An arginine on a helix of the bacterial small ribosomal subunit protein bS20 is the most distinctive residue of the site studied here, meeting two loops of the starting nanobody (VHH) at once. Around it lies a largely helical surface rich in lysines. All structures are computer models, and every effect on binding is predicted by evaluating them rather than measured.

Target sequence: MPRIKSQIARLKTNQRDNVVNKTRKSQLKTAIKKFEAVLATNNKDEILKATKQVESVIDSTARTGTIHRNKASRTKSRIQKQINKIMGAK

Starting nanobody: EVQLVESGGGVVQPGRSLRLSCAASGFTFSIYSMHWVRQAPGKGLEWIGNIYYGDPAYYNPSLKSLVTISRDDSTNTLYLQMNSLRAEDTAIYYCARDALLGGYDPGELYDLDSWGKGTLVTVSS

Predicted structure:
Amino acid sequence: MPRIKSQIARLKTNQRDNVVNKTRKSQLKTAIKKFEAVLATNNKDEILKATKQVESVIDSTARTGTIHRNKASRTKSRIQKQINKIMGAK
Amino acid sequence: EVQLVESGGGVVQPGRSLRLSCAASGFTFSIYSMHWVRQAPGKGLEWIGNIYYGDPAYYNPSLKSLVTISRDDSTNTLYLQMNSLRAEDTAIYYCARDALLGGYDPGELYDLDSWGKGTLVTVSS
């Protein structure tokens, strides 16, 4: 896939950890796809379990030091919005 | 099968406005960040912005005053409103899905893993 020119150019100056970024992309992408598949089941227990799994991958990515904990928090917040949507307005 | 279908392109006069739509199917729309990207004839790709469910949109700073991105998760549709169009806005406009839930932060990981075929906008007198 082609990269977004203006934002990619800024991100390219931060490519000191490019190999780690490729690995992290693959791990996180896989975790998100698995989470999506479990959401489709509408099984609340399985959804909560899958949420813990994807959050673990997000936290592991932050623990390697390549992304700051604020980015991990934002991504987990985005996952939590999906849980709130499925579990109702509470 | 993931499908993204852009529509709303066409020929418009300079100074006019245009709203593009992107109909999404084959995936759970709300869990992914969605992006607009354009490509002018003979040029590289230019990122316009993105939006995640429940969040405000984030924009390429050079385009922020000209565009508004929104999404309607009840109809699985992404929108791009463009105002005060100029000849340099002539491009194929693509919607794309971000597999990594990327956002506005320059250091954030992203992966545009699914793209529409695009819709052509020609700004011409």

Numbering is sequential along each chain and follows no antibody scheme, making this arginine target Arg78. All substitutions are in the binder, and each mutant is compared with the parent, the best design up to that point.

Leu101Gln, in CDR3, is predicted to weaken binding greatly. The parent's leucine rests against target Ile32 while its backbone hydrogen-bonds to target Arg78, but the mutant cannot be placed reliably. Glutamine offers the same backbone groups, so the likely cause is a polar amide replacing a hydrophobic contact.

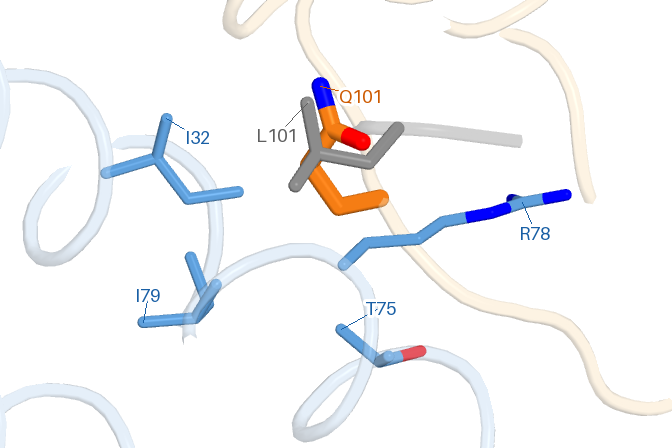
Leu101Gln overlaid on the parent's pose near target Ile32, Thr75, Arg78 and Ile79, with the old side chain gray, the new one orange and target residues blue. The close-ups each come from a single predicted structure, whose polar contacts are dashed; the description keeps to bonds found in a majority of the models.

With Arg97Tyr, at the base of CDR3, the modelled interface deteriorates. The arginine has no consistent contact with the target, and the mutant's binding position is uncertain. Contacts do not explain the result, although the arginine may support the loop's shape.

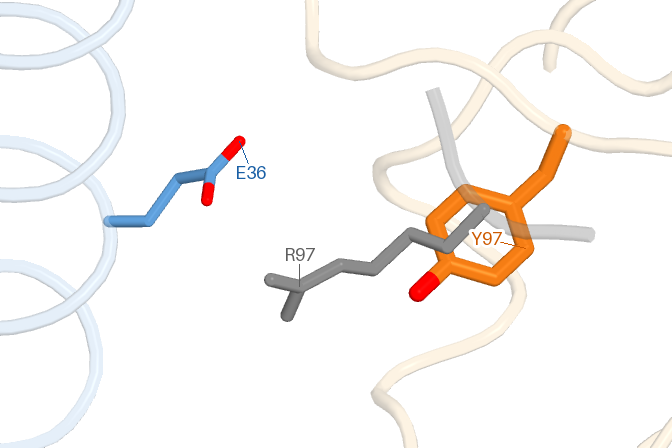
Arg97Tyr, shown with target Glu36.

The CDR3 mutant Asp111Asn is expected to be a much weaker binder. The aspartate lies against target Lys25 and forms a salt bridge with target Lys29, whereas the mutant yields no dependable complex. Asparagine is similar in size but neutral, which suggests that the negative charge matters between these lysines.

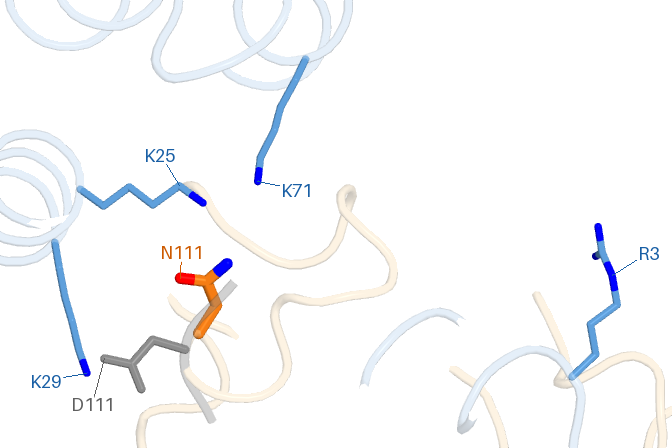
Asp111Asn, shown with target Arg3, Lys25, Lys29 and Lys71.

Ser33Tyr, in CDR1, is predicted to be severely damaging. The serine only grazes target Arg78, and with tyrosine no clear binding mode emerges. There may be too little room for an aromatic ring so close to the arginine.

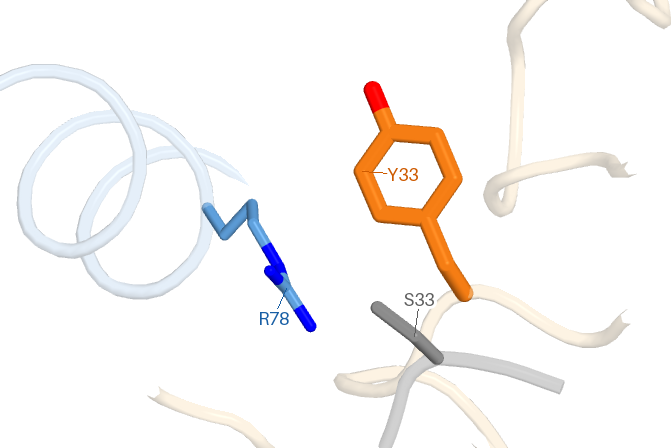
Ser33Tyr beside target Arg78.

In CDR2, Gly54Glu is predicted to be tolerated, with no clear gain, and the parent is retained. Both residues hydrogen-bond to target Lys81 through the backbone. The added carboxylate finds no salt bridge, which may be why it makes so little difference.

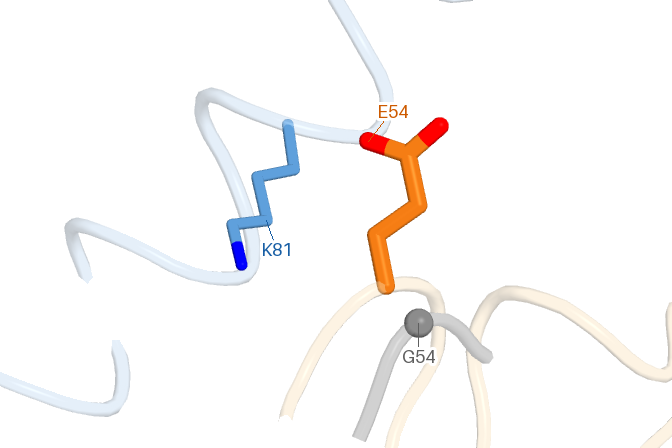
Gly54Glu beside target Lys81.

The neighbouring substitution Tyr53Arg is predicted to weaken binding. The parent's ring lies against target Lys81 and Lys85, while the mutant's placement is unresolved. Tyrosine can cover the hydrocarbon stems of lysines, whereas arginine would probably be repelled by their charged tips.

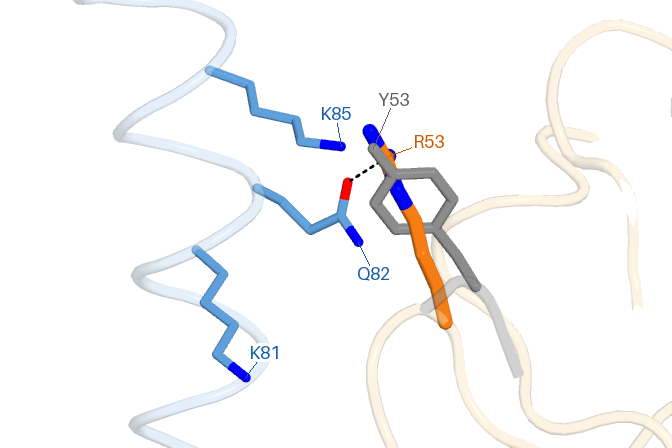
Tyr53Arg, shown with target Lys81, Gln82 and Lys85.

Tyr52Ile, also in CDR2, is expected to give a weaker binder. The tyrosine presses against target Arg78 and hydrogen-bonds to both its backbone and target Gln82. Isoleucine keeps only the packing. The nanobody also shifts, losing hydrogen bonds from binder Ser30, Gly54 and Leu101 to target Lys85, Lys81 and Arg78, respectively, so the disturbance reaches all three loops.

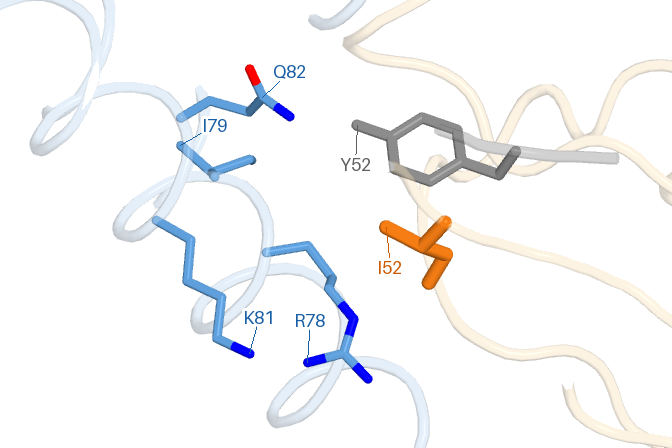
Tyr52Ile, shown with target Arg78, Ile79, Lys81 and Gln82.

Tyr52Trp leaves predicted binding about the same and is not carried forward. Tryptophan also keeps the packing on target Arg78 without either hydrogen bond. In a shifted pose, binder Leu109 reaches target Thr66, while binder Ser30 loses its bond to target Lys85 and binder Tyr110 leaves target Leu11. The broad ring may compensate for the missing bonds in a way that isoleucine cannot.

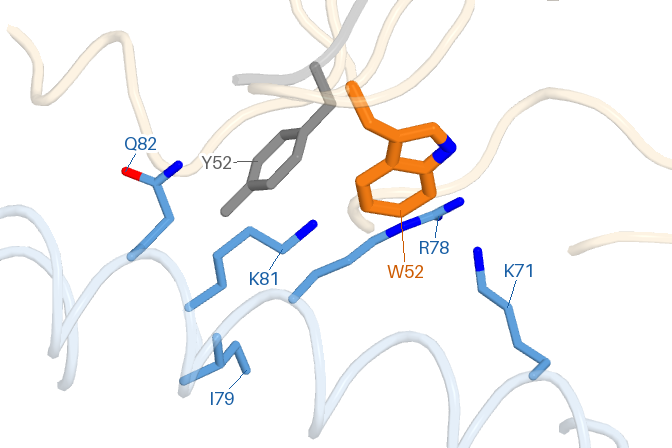
Tyr52Trp, shown with target Lys71, Arg78, Ile79, Lys81 and Gln82.

For Tyr52Asp/Leu109Tyr, the modelled interface deteriorates. Aspartate stays against target Arg78 and trades the tyrosine's hydrogen bonds for a salt bridge. In CDR3, the new tyrosine meets target Arg10 and Lys25, where leucine had no regular partner. The nanobody moves, and among other rearrangements binder Ser30 loses hydrogen bonds to target Gln82 and Lys85. The new contacts apparently fail to repay these losses, though neither substitution can be blamed alone.

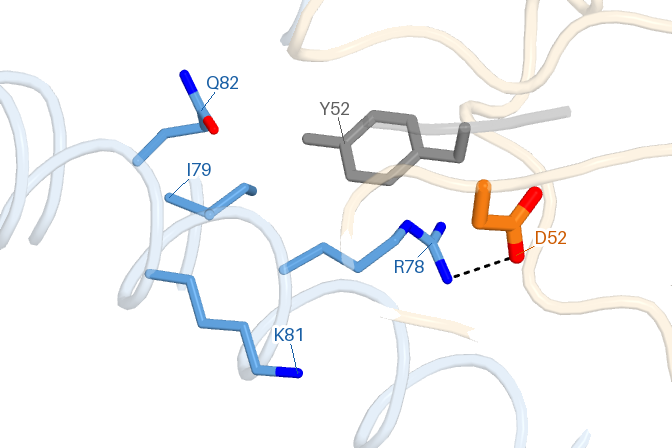
Tyr52Asp, shown with target Arg78, Ile79, Lys81 and Gln82.

Tyr32Phe, in CDR1, is predicted to be damaging. The binder's tyrosine contacts target Ile32 and Glu36 and hydrogen-bonds to the latter, but the mutant has no well-defined position on the target. Only the hydroxyl is removed, pointing to that hydrogen bond as the probable loss.

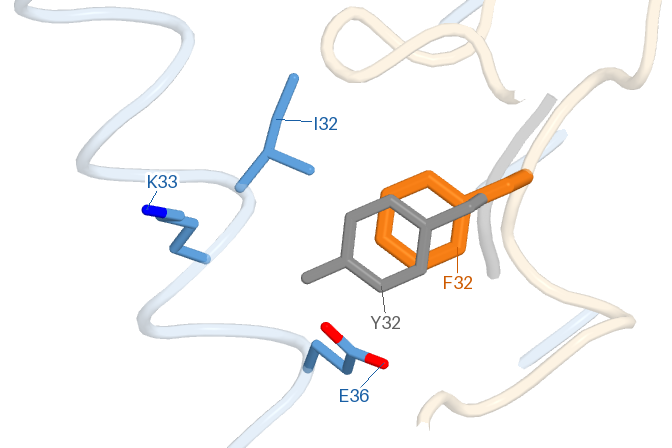
Tyr32Phe, shown with target Ile32, Lys33 and Glu36.

Tyr110Asp, in CDR3, is predicted to strengthen binding, and this mutant becomes the parent. The tyrosine leans on target Leu11, whereas the aspartate, in a shifted pose, only brushes target Ile4 and Lys29. Such light contacts do not account for the gain. A better charge match to the basic surface, or the shift itself, may contribute.

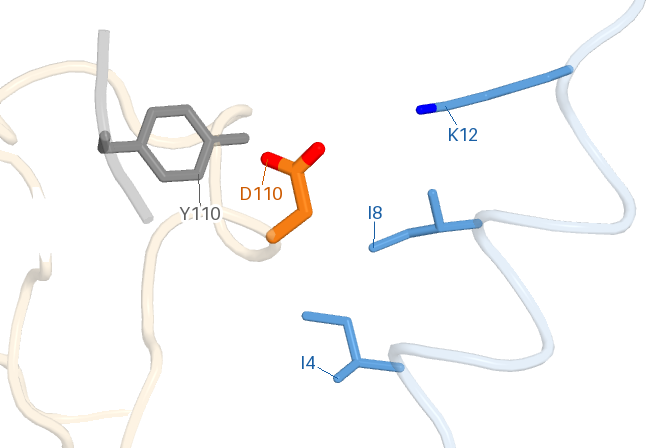
Tyr110Asp, with the previous binder overlaid on the new pose, near target Ile4, Ile8 and Lys12.

With Asp55Glu in CDR2, the modelled interface improves, and the substitution is carried forward. Glutamate preserves the aspartate's salt bridges to target Arg78 and Lys81 and adds packing against both. Its extra methylene plausibly lets it lie along these long side chains while still pairing with their charges. Elsewhere, binder Tyr32 regains contact with target Ile32.

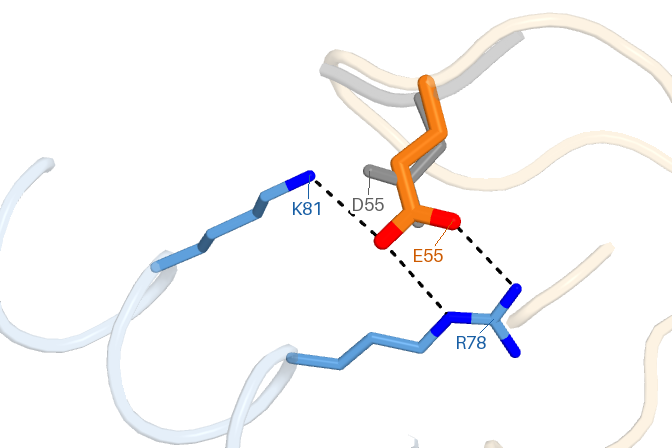
Asp55Glu, shown with target Arg78 and Lys81.

Ser30Trp/Leu100Ser, spanning CDR1 and CDR3, is expected to be a weaker binder than this new parent. Tryptophan exchanges the serine's hydrogen bonds to target Gln82 and Lys85 for packing against target Phe35, Leu39, Ile79 and Gln82. At binder position 100, leucine fits against target Lys25, Leu28 and Lys29, but serine scarcely reaches the last two. The pose also shifts. The lost bonds and packing may outweigh the added hydrophobic contact, but the two effects cannot be separated.

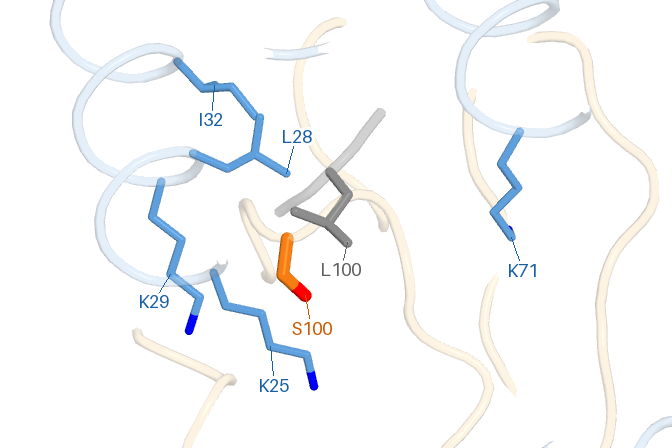
Leu100Ser, shown with target Lys25, Leu28, Lys29, Ile32 and Lys71.

Tyr52Phe is predicted to weaken binding. The ring remains on target Arg78, but the hydrogen bonds to that residue's backbone and to target Gln82 disappear, and binder Tyr32 parts from target Ile32. Together with the earlier mutants, this suggests that a ring of this size needs its hydroxyl, while the larger tryptophan can do without those bonds.

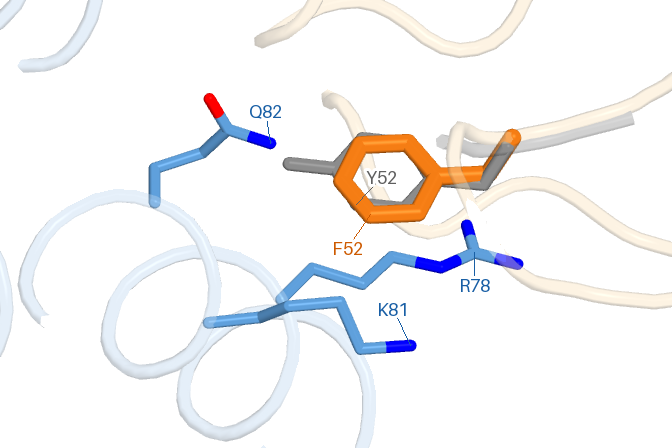
Tyr52Phe, shown with target Arg78, Lys81 and Gln82.

With Leu100Arg, the modelled interface deteriorates sharply. The leucine sits among target Lys25, Leu28 and Lys29, and no trustworthy arrangement is found for the mutant. A patch formed by a leucine and two lysines probably accepts a compact hydrocarbon far more readily than another long, positive side chain.

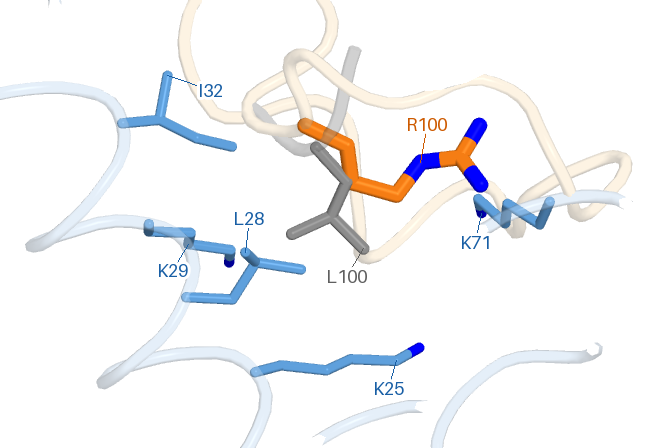
Leu100Arg overlaid on the parent's pose near target Lys25, Leu28, Lys29, Ile32 and Lys71.

The CDR3 substitution Tyr104Glu is predicted to be damaging. Glutamate keeps the tyrosine's contact with target Arg74 and adds a salt bridge to it. However, binder Gly102 loses its backbone hydrogen bond to that arginine, binder Asp111 switches its salt bridge from target Lys71 to Lys29, and binder Tyr32 leaves target Ile32. The new charge pair seems to be worth less than the arrangement it disturbs.

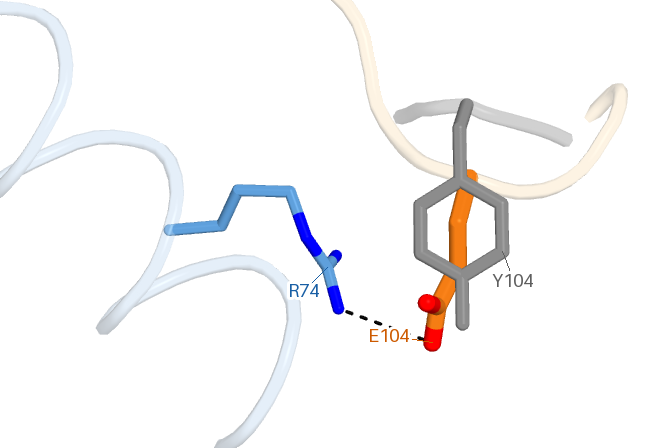
Tyr104Glu beside target Arg74.

Tyr53Asp/Ala99Ser, in CDR2 and CDR3, is expected to be a weaker binder. Aspartate replaces ring packing on target Lys85 with a salt bridge, while serine gives up the alanine's contact with target Lys29 and only skims target Ile32. Other losses include the hydrogen bonds from binder Ser30 to target Lys85 and from binder Tyr52 to the target Arg78 backbone. Either substitution could be responsible.

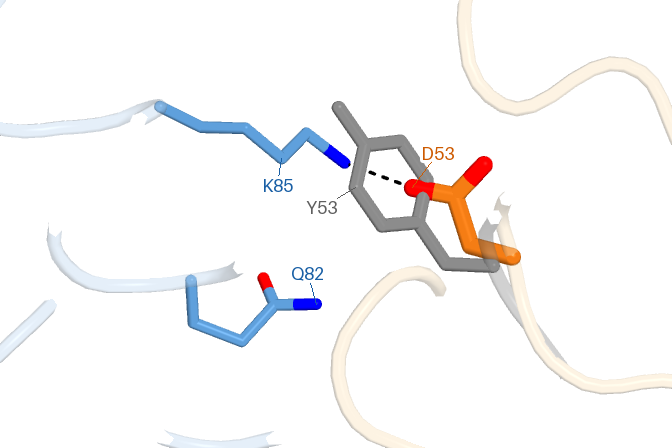
Tyr53Asp, with the parent overlaid on the new pose, near target Gln82 and Lys85.

The CDR1 pair Thr28Asn/Ile31Gln is predicted to weaken binding greatly. In the parent, both residues touch target Glu36, and the threonine hydrogen-bonds to it through backbone and side chain. Asparagine has no lasting contact, and glutamine retains only the isoleucine's contact with target Gln82. The nanobody shifts, gaining some CDR3 packing but losing hydrogen bonds from binder Ser30 and Tyr52. Together, the substitutions appear to loosen CDR1 from the helix bearing target Glu36.

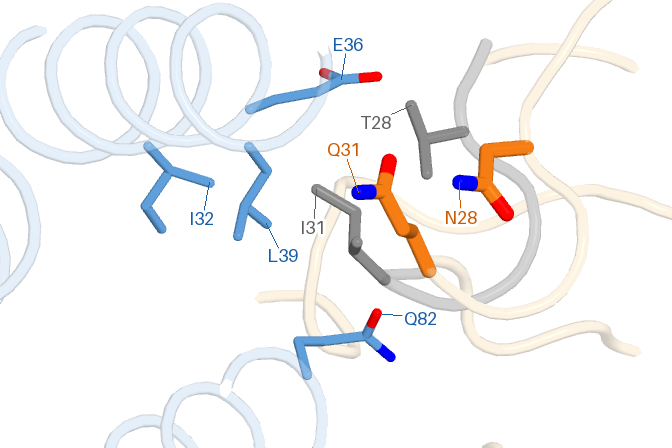
Thr28Asn/Ile31Gln, shown with target Ile32, Glu36, Leu39 and Gln82.

Ile31Phe/Leu100Ile is predicted to be advantageous, and both substitutions are kept. Phenylalanine maintains the contacts with target Glu36 and Gln82 and extends onto the hydrophobic target residues Ile32, Phe35 and Leu39. Isoleucine preserves the leucine's packing on target Lys25, Leu28 and Lys29, and its backbone and that of binder Gly102 now hydrogen-bond to target Thr75. These gains apparently outweigh the loss of some contacts from binder Thr28 and Ser30, although neither substitution can be credited separately.

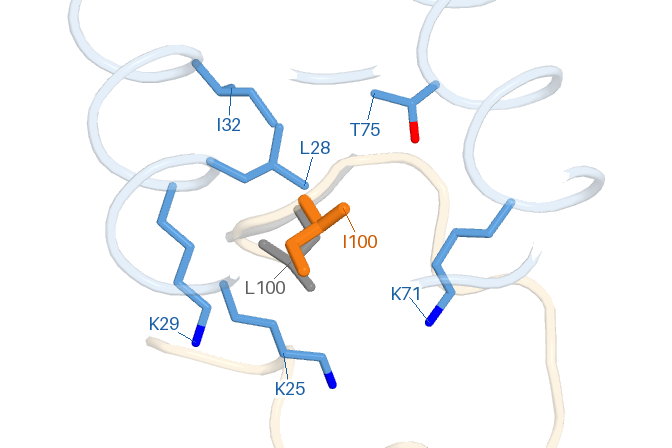
Leu100Ile, shown with target Lys25, Leu28, Lys29, Ile32, Lys71 and Thr75.

The best design of the series carries Ile31Phe/Asp55Glu/Leu100Ile/Tyr110Asp. Its interface is modelled with confidence, and it is expected to be a much stronger binder than the starting nanobody.

Final sequence: EVQLVESGGGVVQPGRSLRLSCAASGFTFSFYSMHWVRQAPGKGLEWIGNIYYGEPAYYNPSLKSLVTISRDDSTNTLYLQMNSLRAEDTAIYYCARDAILGGYDPGELDDLDSWGKGTLVTVSS

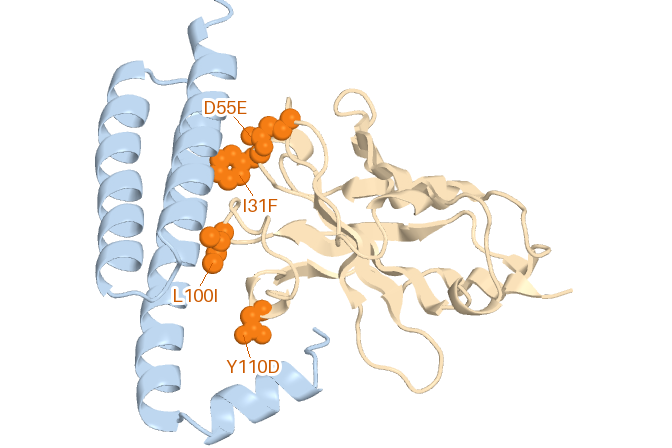
The whole final complex, with the target pale blue, the binder pale orange and the side chains that differ from the start as orange spheres.

Overall, the predictions favor a binder that combines hydrophobic packing on the target's helices with well-placed acids. Around target Arg78, they favor glutamate at binder position 55 and tyrosine at 52, where tryptophan is the only tolerated alternative tested. The nonpolar core consists of binder Leu101 on target Ile32, a branched aliphatic residue at 100 against target Lys25, Leu28 and Lys29, and a hydrophobic residue at 31, with Phe31 and Ile100 supported as a pair. Binder Tyr32 supplies a hydroxyl to target Glu36, while binder Tyr53 and Tyr104 lie along basic side chains. Aspartate is preferred at binder positions 110 and 111, the latter pairing with target Lys25 and Lys71 in the final model.

The predictions disfavor arginine at binder positions 53 and 100, polar replacements in the nonpolar core, a bulky ring at 33 or 97, and removal of the Asp111 charge or the Tyr32 hydroxyl. They also give no support to adding acids indiscriminately: despite the target's positive charge, every mutant that trades a tyrosine at binder position 52, 53 or 104 for a salt bridge, alone or with a second substitution, is predicted to bind more weakly.